# Reshaping a minibinder against an Eggerthellaceae amino acid-binding protein

Our target is an amino acid-binding protein from Eggerthellaceae, or possibly one domain of it: MIDQLTVFLGNTEGRLTALCKALGDAGIQMHALALADTTDYGLVRIICDNPAKAMASLGEEGFAASLAKVVAVEVPNVPGGLAQVFGVFDGTELNIEYCYCFADARRSAIVALKTGEEAMELLTKAGFTVLHPNDLYAA

Our starting design is a helical minibinder of 81 residues: MSARERLRELEDEAKRLARYENPYFEFAADLIEDAIDDDYGGMDNFIRIAEKLARETPGDERLSRMFARIYRAFRRVEEEQ

Computed backbone of the complex, before any changes:
Amino acid sequence: MIDQLTVFLGNTEGRLTALCKALGDAGIQMHALALADTTDYGLVRIICDNPAKAMASLGEEGFAASLAKVVAVEVPNVPGGLAQVFGVFDGTELNIEYCYCFADARRSAIVALKTGEEAMELLTKAGFTVLHPNDLYAA
Amino acid sequence: MSARERLRELEDEAKRLARYENPYFEFAADLIEDAIDDDYGGMDNFIRIAEKLARETPGDERLSRMFARIYRAFRRVEEEQ
């Protein structure tokens, strides 16, 4: 599994910009950003190249940040590729709490899945490429 | 009930609320799970975040109270160490 950075933002204008600047100033490369937003606050999910450093830097800046484990898997570069990925879970008891897609210049689309660790083996047995820290994190 | 057992119960409650009511309870669950994964080693930051969000989550009293409960349990874990 890989670490997703999750940041709870208050309802203050410019906090998303400040978050992105803080990560940039720390030298953190973002692979993905997904925003879940309400009128009162925001929840930002980030895949990046150094989750541990990002956590430390954001903590110093006073952000409310936490790590969550997600499964990252390459999506086949064809129409219906995402449906093929989700089809692996048909007939299983696995719950996908949420997901989002991002692109890597060297790969097709990647989907991040908030689900149980057992999804990694199911996806691998079905012939999909599951990503690991060495695929996404800086050396 | 120990503070660590209370945190596991709070985590389960937050996951249910995130799934069926308000997805922002996901952060409460993530915060507890992150503390568990760290073997409760770096409690200062977890306590700071829980306290901050207990005070600063406007418009959702249930979410604010969840963070207050997490804050108190984190404080007790720190005291027991």
């Amino acid at each position: 599994m890989i670490d997703q950075l999750t940041v709870f933002l208050g309802n203050t204008e410019g906090r998303l910009t400040a978050l992105c600047k803080a990560l940039g100033d720390a030298g953190i490369q973002m692979h993905a950003l997904a925003l879940a937003d309400t009128t009162d606050y925001g929840l930002v999910r980030i895949i990046c190249d150094n989750p541990a450093k990002a956590m430390a830097s954001l903590g110093e800046e006073g952000f409310a940040a936490s790590l969550a484990k997600v499964v990252a898997v390459e999506v086949p570069n064809v129409p219906g590729g995402l449906a093929q990925v989700f089809g692996v879970f048909d007939g299983t008891e696995l719950n996908i709490e949420y997901c989002y897609c991002f692109a890597d210049a060297r790969r097709s689309a990647i989907v991040a899945l908030k689900t149980g660790e057992e999804a990694m083996e199911l996806l691998t047995k079905a012939g999909f490429t599951v990503l690991h820290p060495n695929d996404l994190y800086a050396a | 009930m120990s503070a660590r057992e209370r945190l596991r119960e709070l985590e389960d409650e937050a996951k249910r609320l995130a799934r069926y009511e308000n997805p922002y309870f996901e952060f409460a669950a993530d915060l507890i799970e992150d503390a568990i994964d760290d073997d409760y080693g770096g409690m200062d930051n977890f306590i700071r975040i829980a306290e901050k969000l207990a005070r600063e989550t406007p418009g959702d009293e249930r979410l604010s109270r969840m963070f207050a409960r997490i804050y108190r349990a984190f404080r007790r874990v720190e005291e027991e160490q």

The site is built mostly from the target's strands. It offers the hydrophobic side chains F8, L43 and L67, polar T6 and S66, and charged R45, E97 and K114, with Y41 on a loop and M55 on a helix. The binder lays its second helix across this surface, supported by the third and fourth.

Every structure and every change in binding here is computed, not measured. We compare each variant with the parent, meaning the best design so far. Mutations are always in the binder.

## Y24→A and D34→H

Both positions are on helix 2. Y24 lies against the target's F8, L43 and the loop around Y41, hydrogen bonding to backbone there. D34 hydrogen bonds to the target's S66 and the backbone of L67.

In a word, the prediction is "better", and this variant becomes the parent. A24 touches only the target's Y41, while H34 keeps the aspartate's hydrogen bonds and also reaches M55. Elsewhere, binder K15 gains a salt bridge to target E97, and binder R48 loses its contacts. The histidine ring may suit this partly hydrophobic spot, or the smaller alanine may let the helix settle; we can't separate the two.

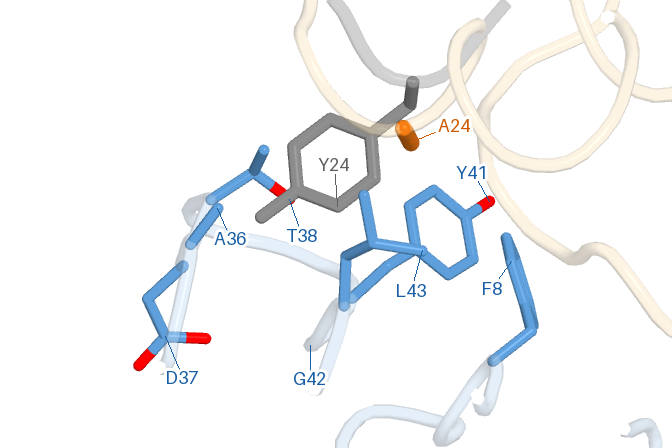
Y24→A beside target F8, T38, Y41 and L43, with the old side chain gray, the new one orange and the target's residues blue. Each close-up shows one of several predicted models, with close polar atoms joined by dashes; a bond that most other predictions lack is treated as absent in the text.

## K15→E and P23→M

K15, on helix 1, makes that salt bridge to the target's E97. P23, early in helix 2, rests on the target's T38.

My note on this pair reads "probably a far worse binder". No reliable bound arrangement emerges. A glutamate facing the target's E97 would swap attraction for repulsion, though the methionine may share the blame.

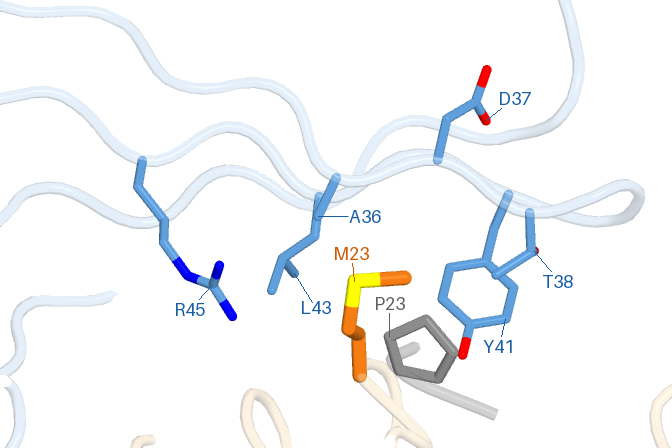
P23→M with target A36, D37 and T38.

## E26→L and P58→E

E26, on helix 2, forms a salt bridge with the target's R45, hydrogen bonds to Y98 and leans on L43. P58, in a loop, makes a backbone hydrogen bond with the target's Y41.

Should the binder carry these mutations, its predicted affinity falls sharply. Neither new residue holds a steady contact, the binder shifts, and its F27 leaves the target's T6 and V7. Leucine cannot pair with arginine, so a likely cause is the loss of a charged anchor.

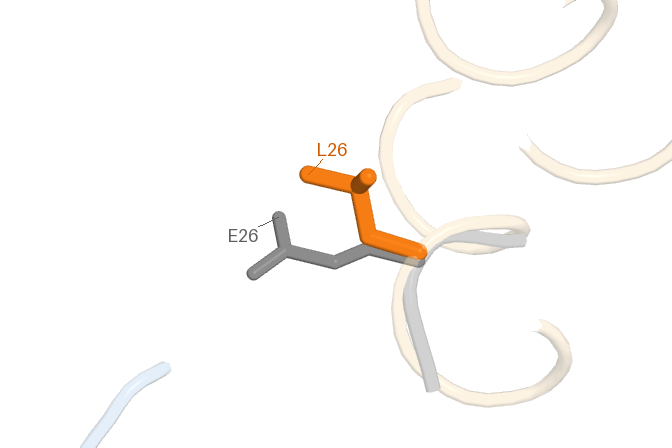
E26→L, with the old binder laid onto the variant's pose.

## N45→S and I49→S

On helix 3, N45 grazes the target's M55, and I49 only brushes A64 and A65.

If both become serine, binding is likely to be comparable, so we keep the parent. S45 skims the target's G59, S49 sits on A64, and binder F46 picks up M55, G59 and A65. A few contacts fade elsewhere, including binder A24's with target Y41. These peripheral side chains seem to have contributed little, or else gains offset losses.

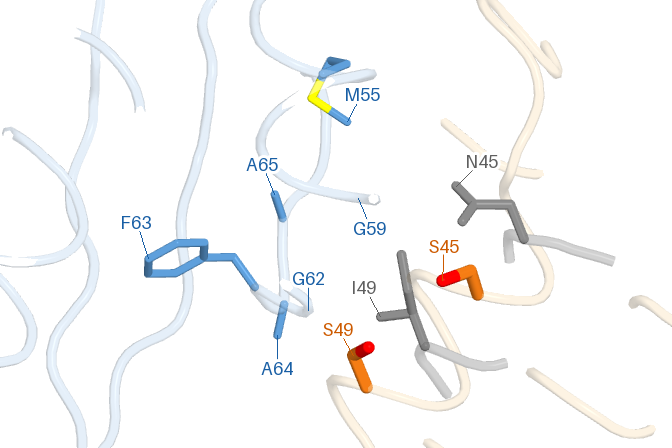
N45→S and I49→S with target M55, G59, A64 and A65.

## P23→L and F27→M

P23 touches the target's T38. F27, in helix 2, sits at the heart of the site, against the target's T6, V7, F8, L43 and A64 through S66.

The computed verdict is strongly detrimental, with no convincing placement of the binder. Methionine is hydrophobic, but it is flexible and lacks the flat ring that presumably spans these strands. The leucine may also contribute.

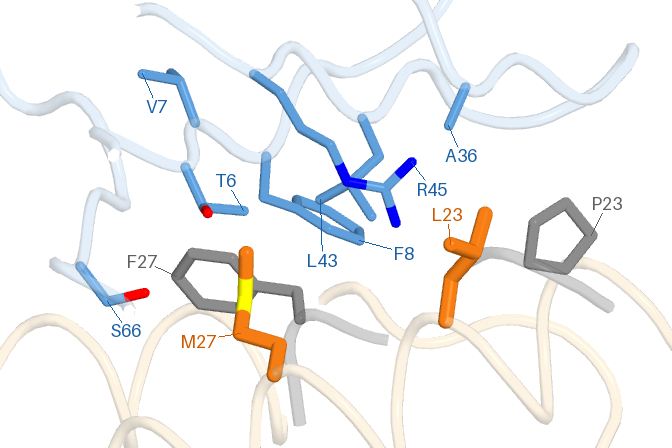
P23→L and F27→M with target T6, F8, A36, L43 and S66.

## D30→I and L53→V

D30, roughly a turn beyond F27, hydrogen bonds to the target's T6. L53, on helix 3, covers the target's F8 and A64.

In terms of predicted binding, this is a long step backward from the parent. I30 touches the target's T6 and A68 but cannot hydrogen bond through its side chain. The shorter V53 keeps F8 and loses A64, and binder L63 leaves F8. New polar contacts from binder E56 apparently don't repay the lost bond and thinner packing.

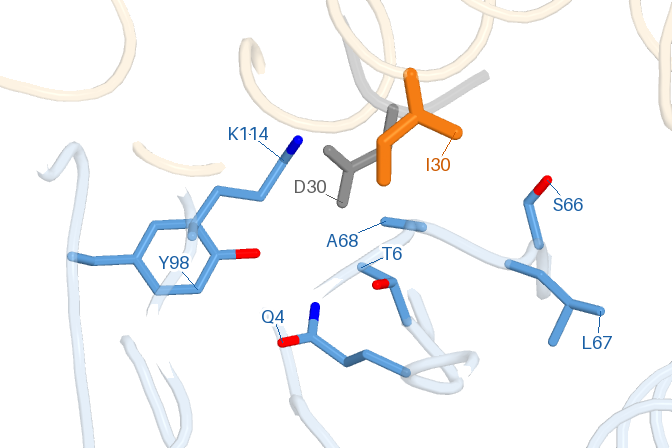
D30→I with target T6, S66, L67 and A68.

## A24→W and E26→I

A24 rests on the target's Y41, while E26 engages R45, Y98 and L43.

Summed up briefly, the prediction is "much worse", and no dependable complex appears. Again the partner of target R45 is gone. Tryptophan might crowd the target's loop too, although the starting design accommodated a tyrosine here.

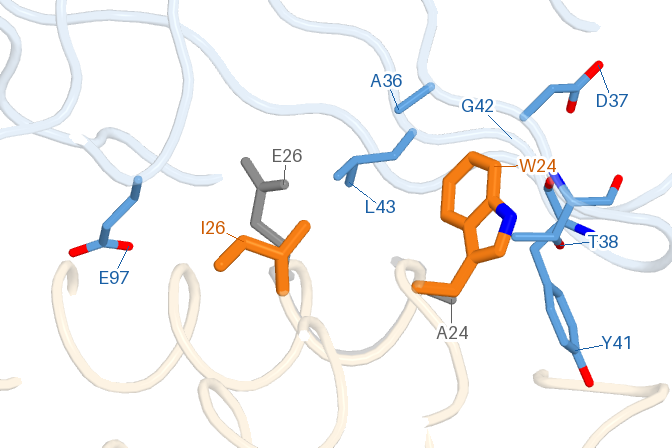
A24→W and E26→I, laid onto the parent's pose, with target T38, Y41, L43 and E97.

## L31→H and G59→Y

L31, on helix 2, just reaches the target's S66. The binder's G59, in a loop, just reaches the target's D40.

I'd annotate this one as probably a worse binder. Neither replacement finds a lasting contact, the pose shifts, and binder E26 and F27 lose target Y98 and A64, respectively. Since the old residues hardly touched the target, the harm may be indirect, through helix packing or loop shape.

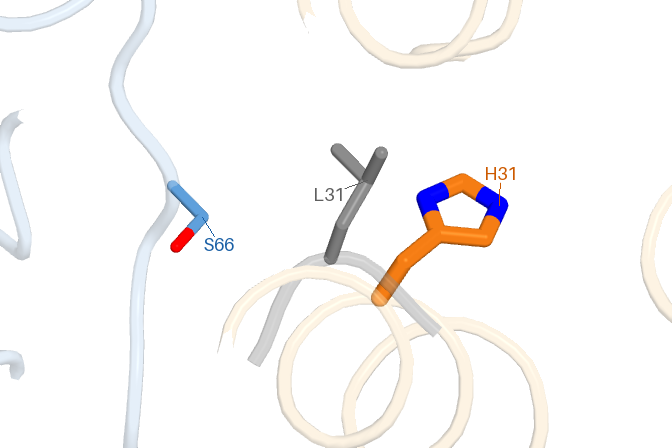
L31→H with target S66.

## D30→E and K52→M

D30 holds its hydrogen bond to the target's T6, and K52, on helix 3, lightly touches the target's G62.

With these mutations aboard, the binder's affinity is expected to drop steeply. E30 pairs with the target's R45, and M52 lies along G62 to A64. But the binder moves, and its K15 loses target E97. The longer acid may draw the helix out of register: a new salt bridge is not necessarily a gain.

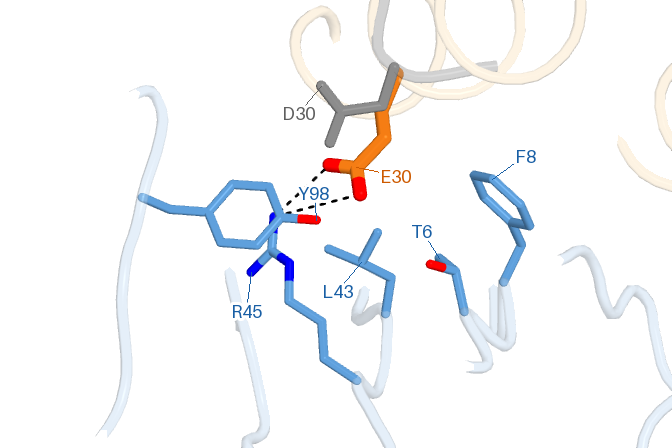
D30→E, with the old binder laid onto the variant's pose, and target T6, L43 and R45.

## K15→A and D30→Q

The binder's K15 pairs with target E97, and its D30 with target T6.

If this pair is introduced, binding is likely to be far poorer. The binder takes a different pose, where A15 has no stable contact and Q30 meets the target's L43 and E97. Losing the salt bridge, lengthening residue 30, or both could explain the move.

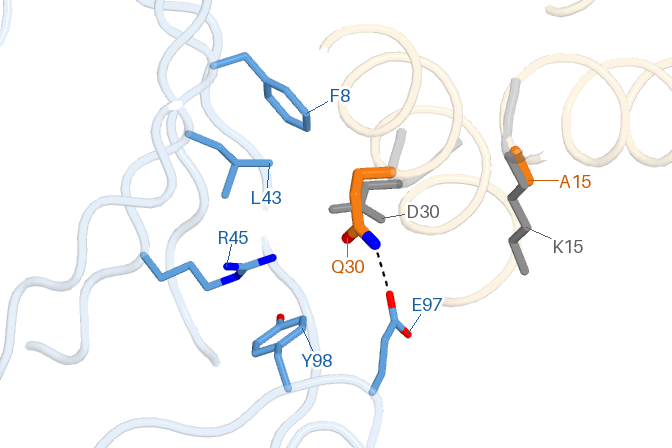
K15→A and D30→Q, with the old binder laid onto the variant's pose, and target L43, R45 and E97.

## N22→S and D30→N

N22, in the loop before helix 2, brushes the target's T38. D30 is still bonded to the target's T6.

Here the computed verdict is beneficial, and we carry both mutations forward. S22 remains marginal. N30 keeps the bond to the target's T6 and adds one to the backbone of L67. Asparagine has aspartate's reach, which glutamate and glutamine overshoot, and its amide can donate a hydrogen bond to a backbone carbonyl. That makes it the likelier contributor, though it isn't tested alone.

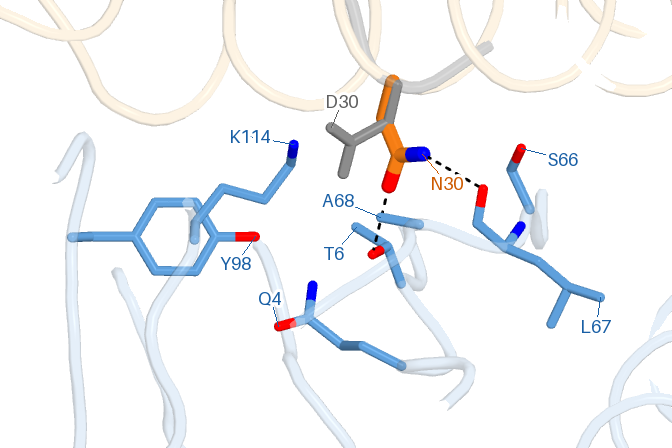
D30→N with target T6, S66 and L67.

## E26→L and D60→E

E26 still engages the target's R45, Y98 and L43. D60, in a loop, has only a glancing contact with the target's Y41.

For predicted binding, this falls well behind the parent, and no trustworthy pose is found. D60→E is a conservative change at the margin, so suspicion falls on E26→L, now a large loss alongside two different companions.

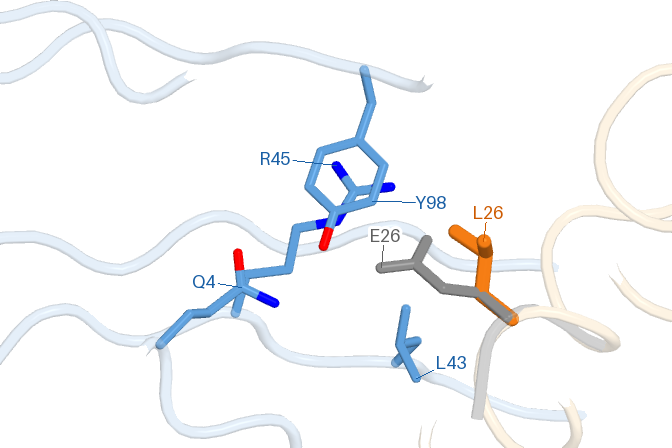
E26→L, laid onto the parent's pose, with target L43, R45 and Y98.

## P23→I and P58→A

In the current parent, P23 lies against the target's A36 and T38, and P58 barely reaches Y41.

My one-word summary of the prediction is "better", and this becomes the parent. I23 packs against the target's A36 and D37, while A58 makes no steady contact. Binder F67 gains target F8, although binder E26 loses its hydrogen bond to Y98 and binder F27 loses L43. Branched isoleucine may fit this strand well, or removing a proline may relax the backbone. Methionine and leucine at 23 came with other suspect mutations, so we can't fairly rank them against it.

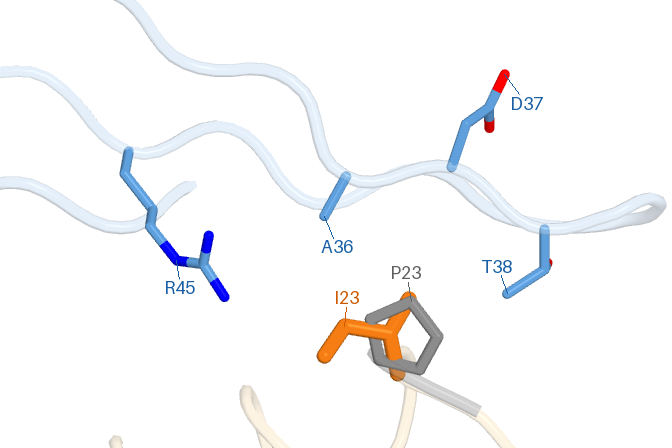
P23→I with target A36, D37 and T38.

## A24→I and H34→I

A24 touches the target's Y41. H34 lies against the target's M55 and L67 and hydrogen bonds to S66 and the L67 backbone.

The annotation here is "probably a much weaker binder", with no credible bound pose. Isoleucine at 34 cannot make the side-chain hydrogen bonds open to aspartate and histidine, and at 24 it may fit awkwardly against the target's loop.

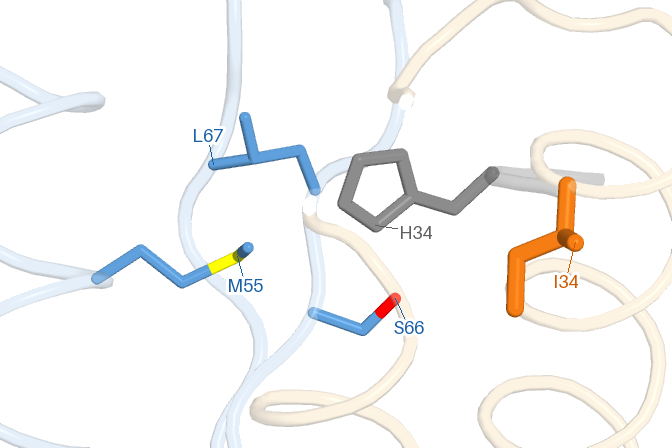
H34→I, laid onto the parent's pose, with target M55, S66 and L67.

## E26→R and L63→R

E26 pairs with the target's R45. L63, on helix 4, nestles against the target's F8 and Y41.

Should the binder take both arginines, its modelled affinity plunges, and it finds no well-defined position. One would face the target's R45 with like charge, and the other would push a charge into an aromatic patch. Either could be enough.

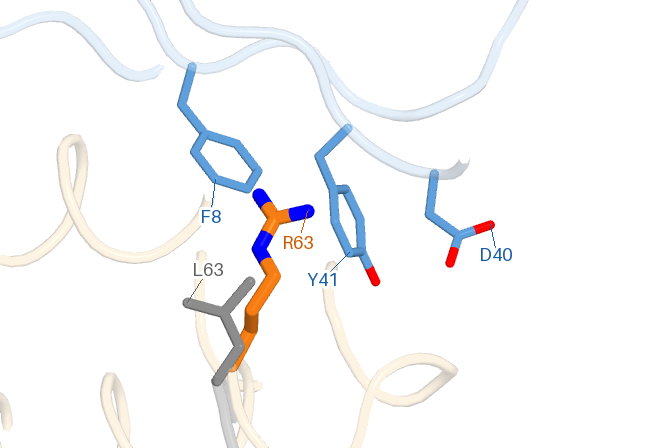
L63→R, laid onto the parent's pose, with target F8, D40 and Y41.

## F27→L and I49→L

F27 spans the target's T6 to F8 and A64 to S66. I49 skims the target's A64 and A65.

If both become leucine, binding is likely to be much poorer; the complex is no longer placed with confidence. Position 49 accepted serine earlier, so F27 is the stronger suspect. As with methionine, hydrophobicity alone seems a poor substitute for the ring.

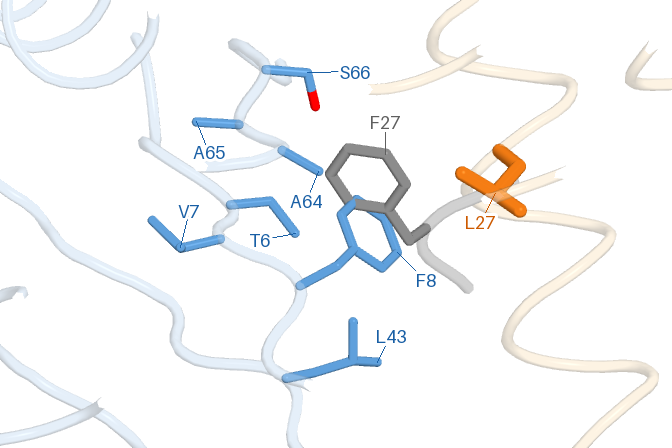
F27→L with target T6, V7, F8 and A64 to S66.

## What this target wants

The best design carries N22→S, P23→I, Y24→A, D30→N, D34→H and P58→A: MSARERLRELEDEAKRLARYESIAFEFAANLIEHAIDDDYGGMDNFIRIAEKLARETAGDERLSRMFARIYRAFRRVEEEQ

It is predicted to bind far better than the start, with a confidently modelled interface.

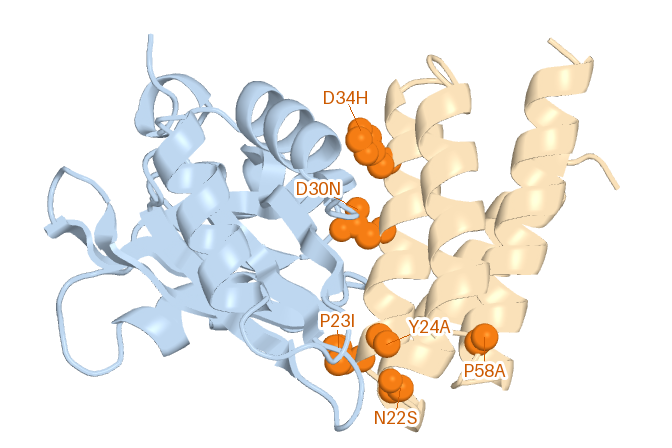
The final complex, with the target pale blue, the binder pale orange and the side chains that differ from the start as orange spheres.

Because mutations come in pairs, our lessons about single positions are inferences. The predictions favor an interface carried by helix 2, with phenylalanine at 27 across the target's strands and glutamate at 26 facing target R45. At 30 they favor a short polar side chain, best of all asparagine, which in the final model bonds to the target's T6, S66 and L67 backbone. At 34 they favor histidine, which bonds to that same stretch while packing on target M55.

Around this center, the favored design has isoleucine at 23 and a small alanine at 24. Its L53, T57, L63 and F67 gather around target F8, and its K15 and E33 pair with target E97 and K114. Positions 45 and 49 look more forgiving.

The predictions argue against removing or reversing the charges at 15 and 26, giving up the ring at 27, lengthening residue 30, putting purely hydrophobic side chains at 30 or 34, and bringing charge into the packing around target F8.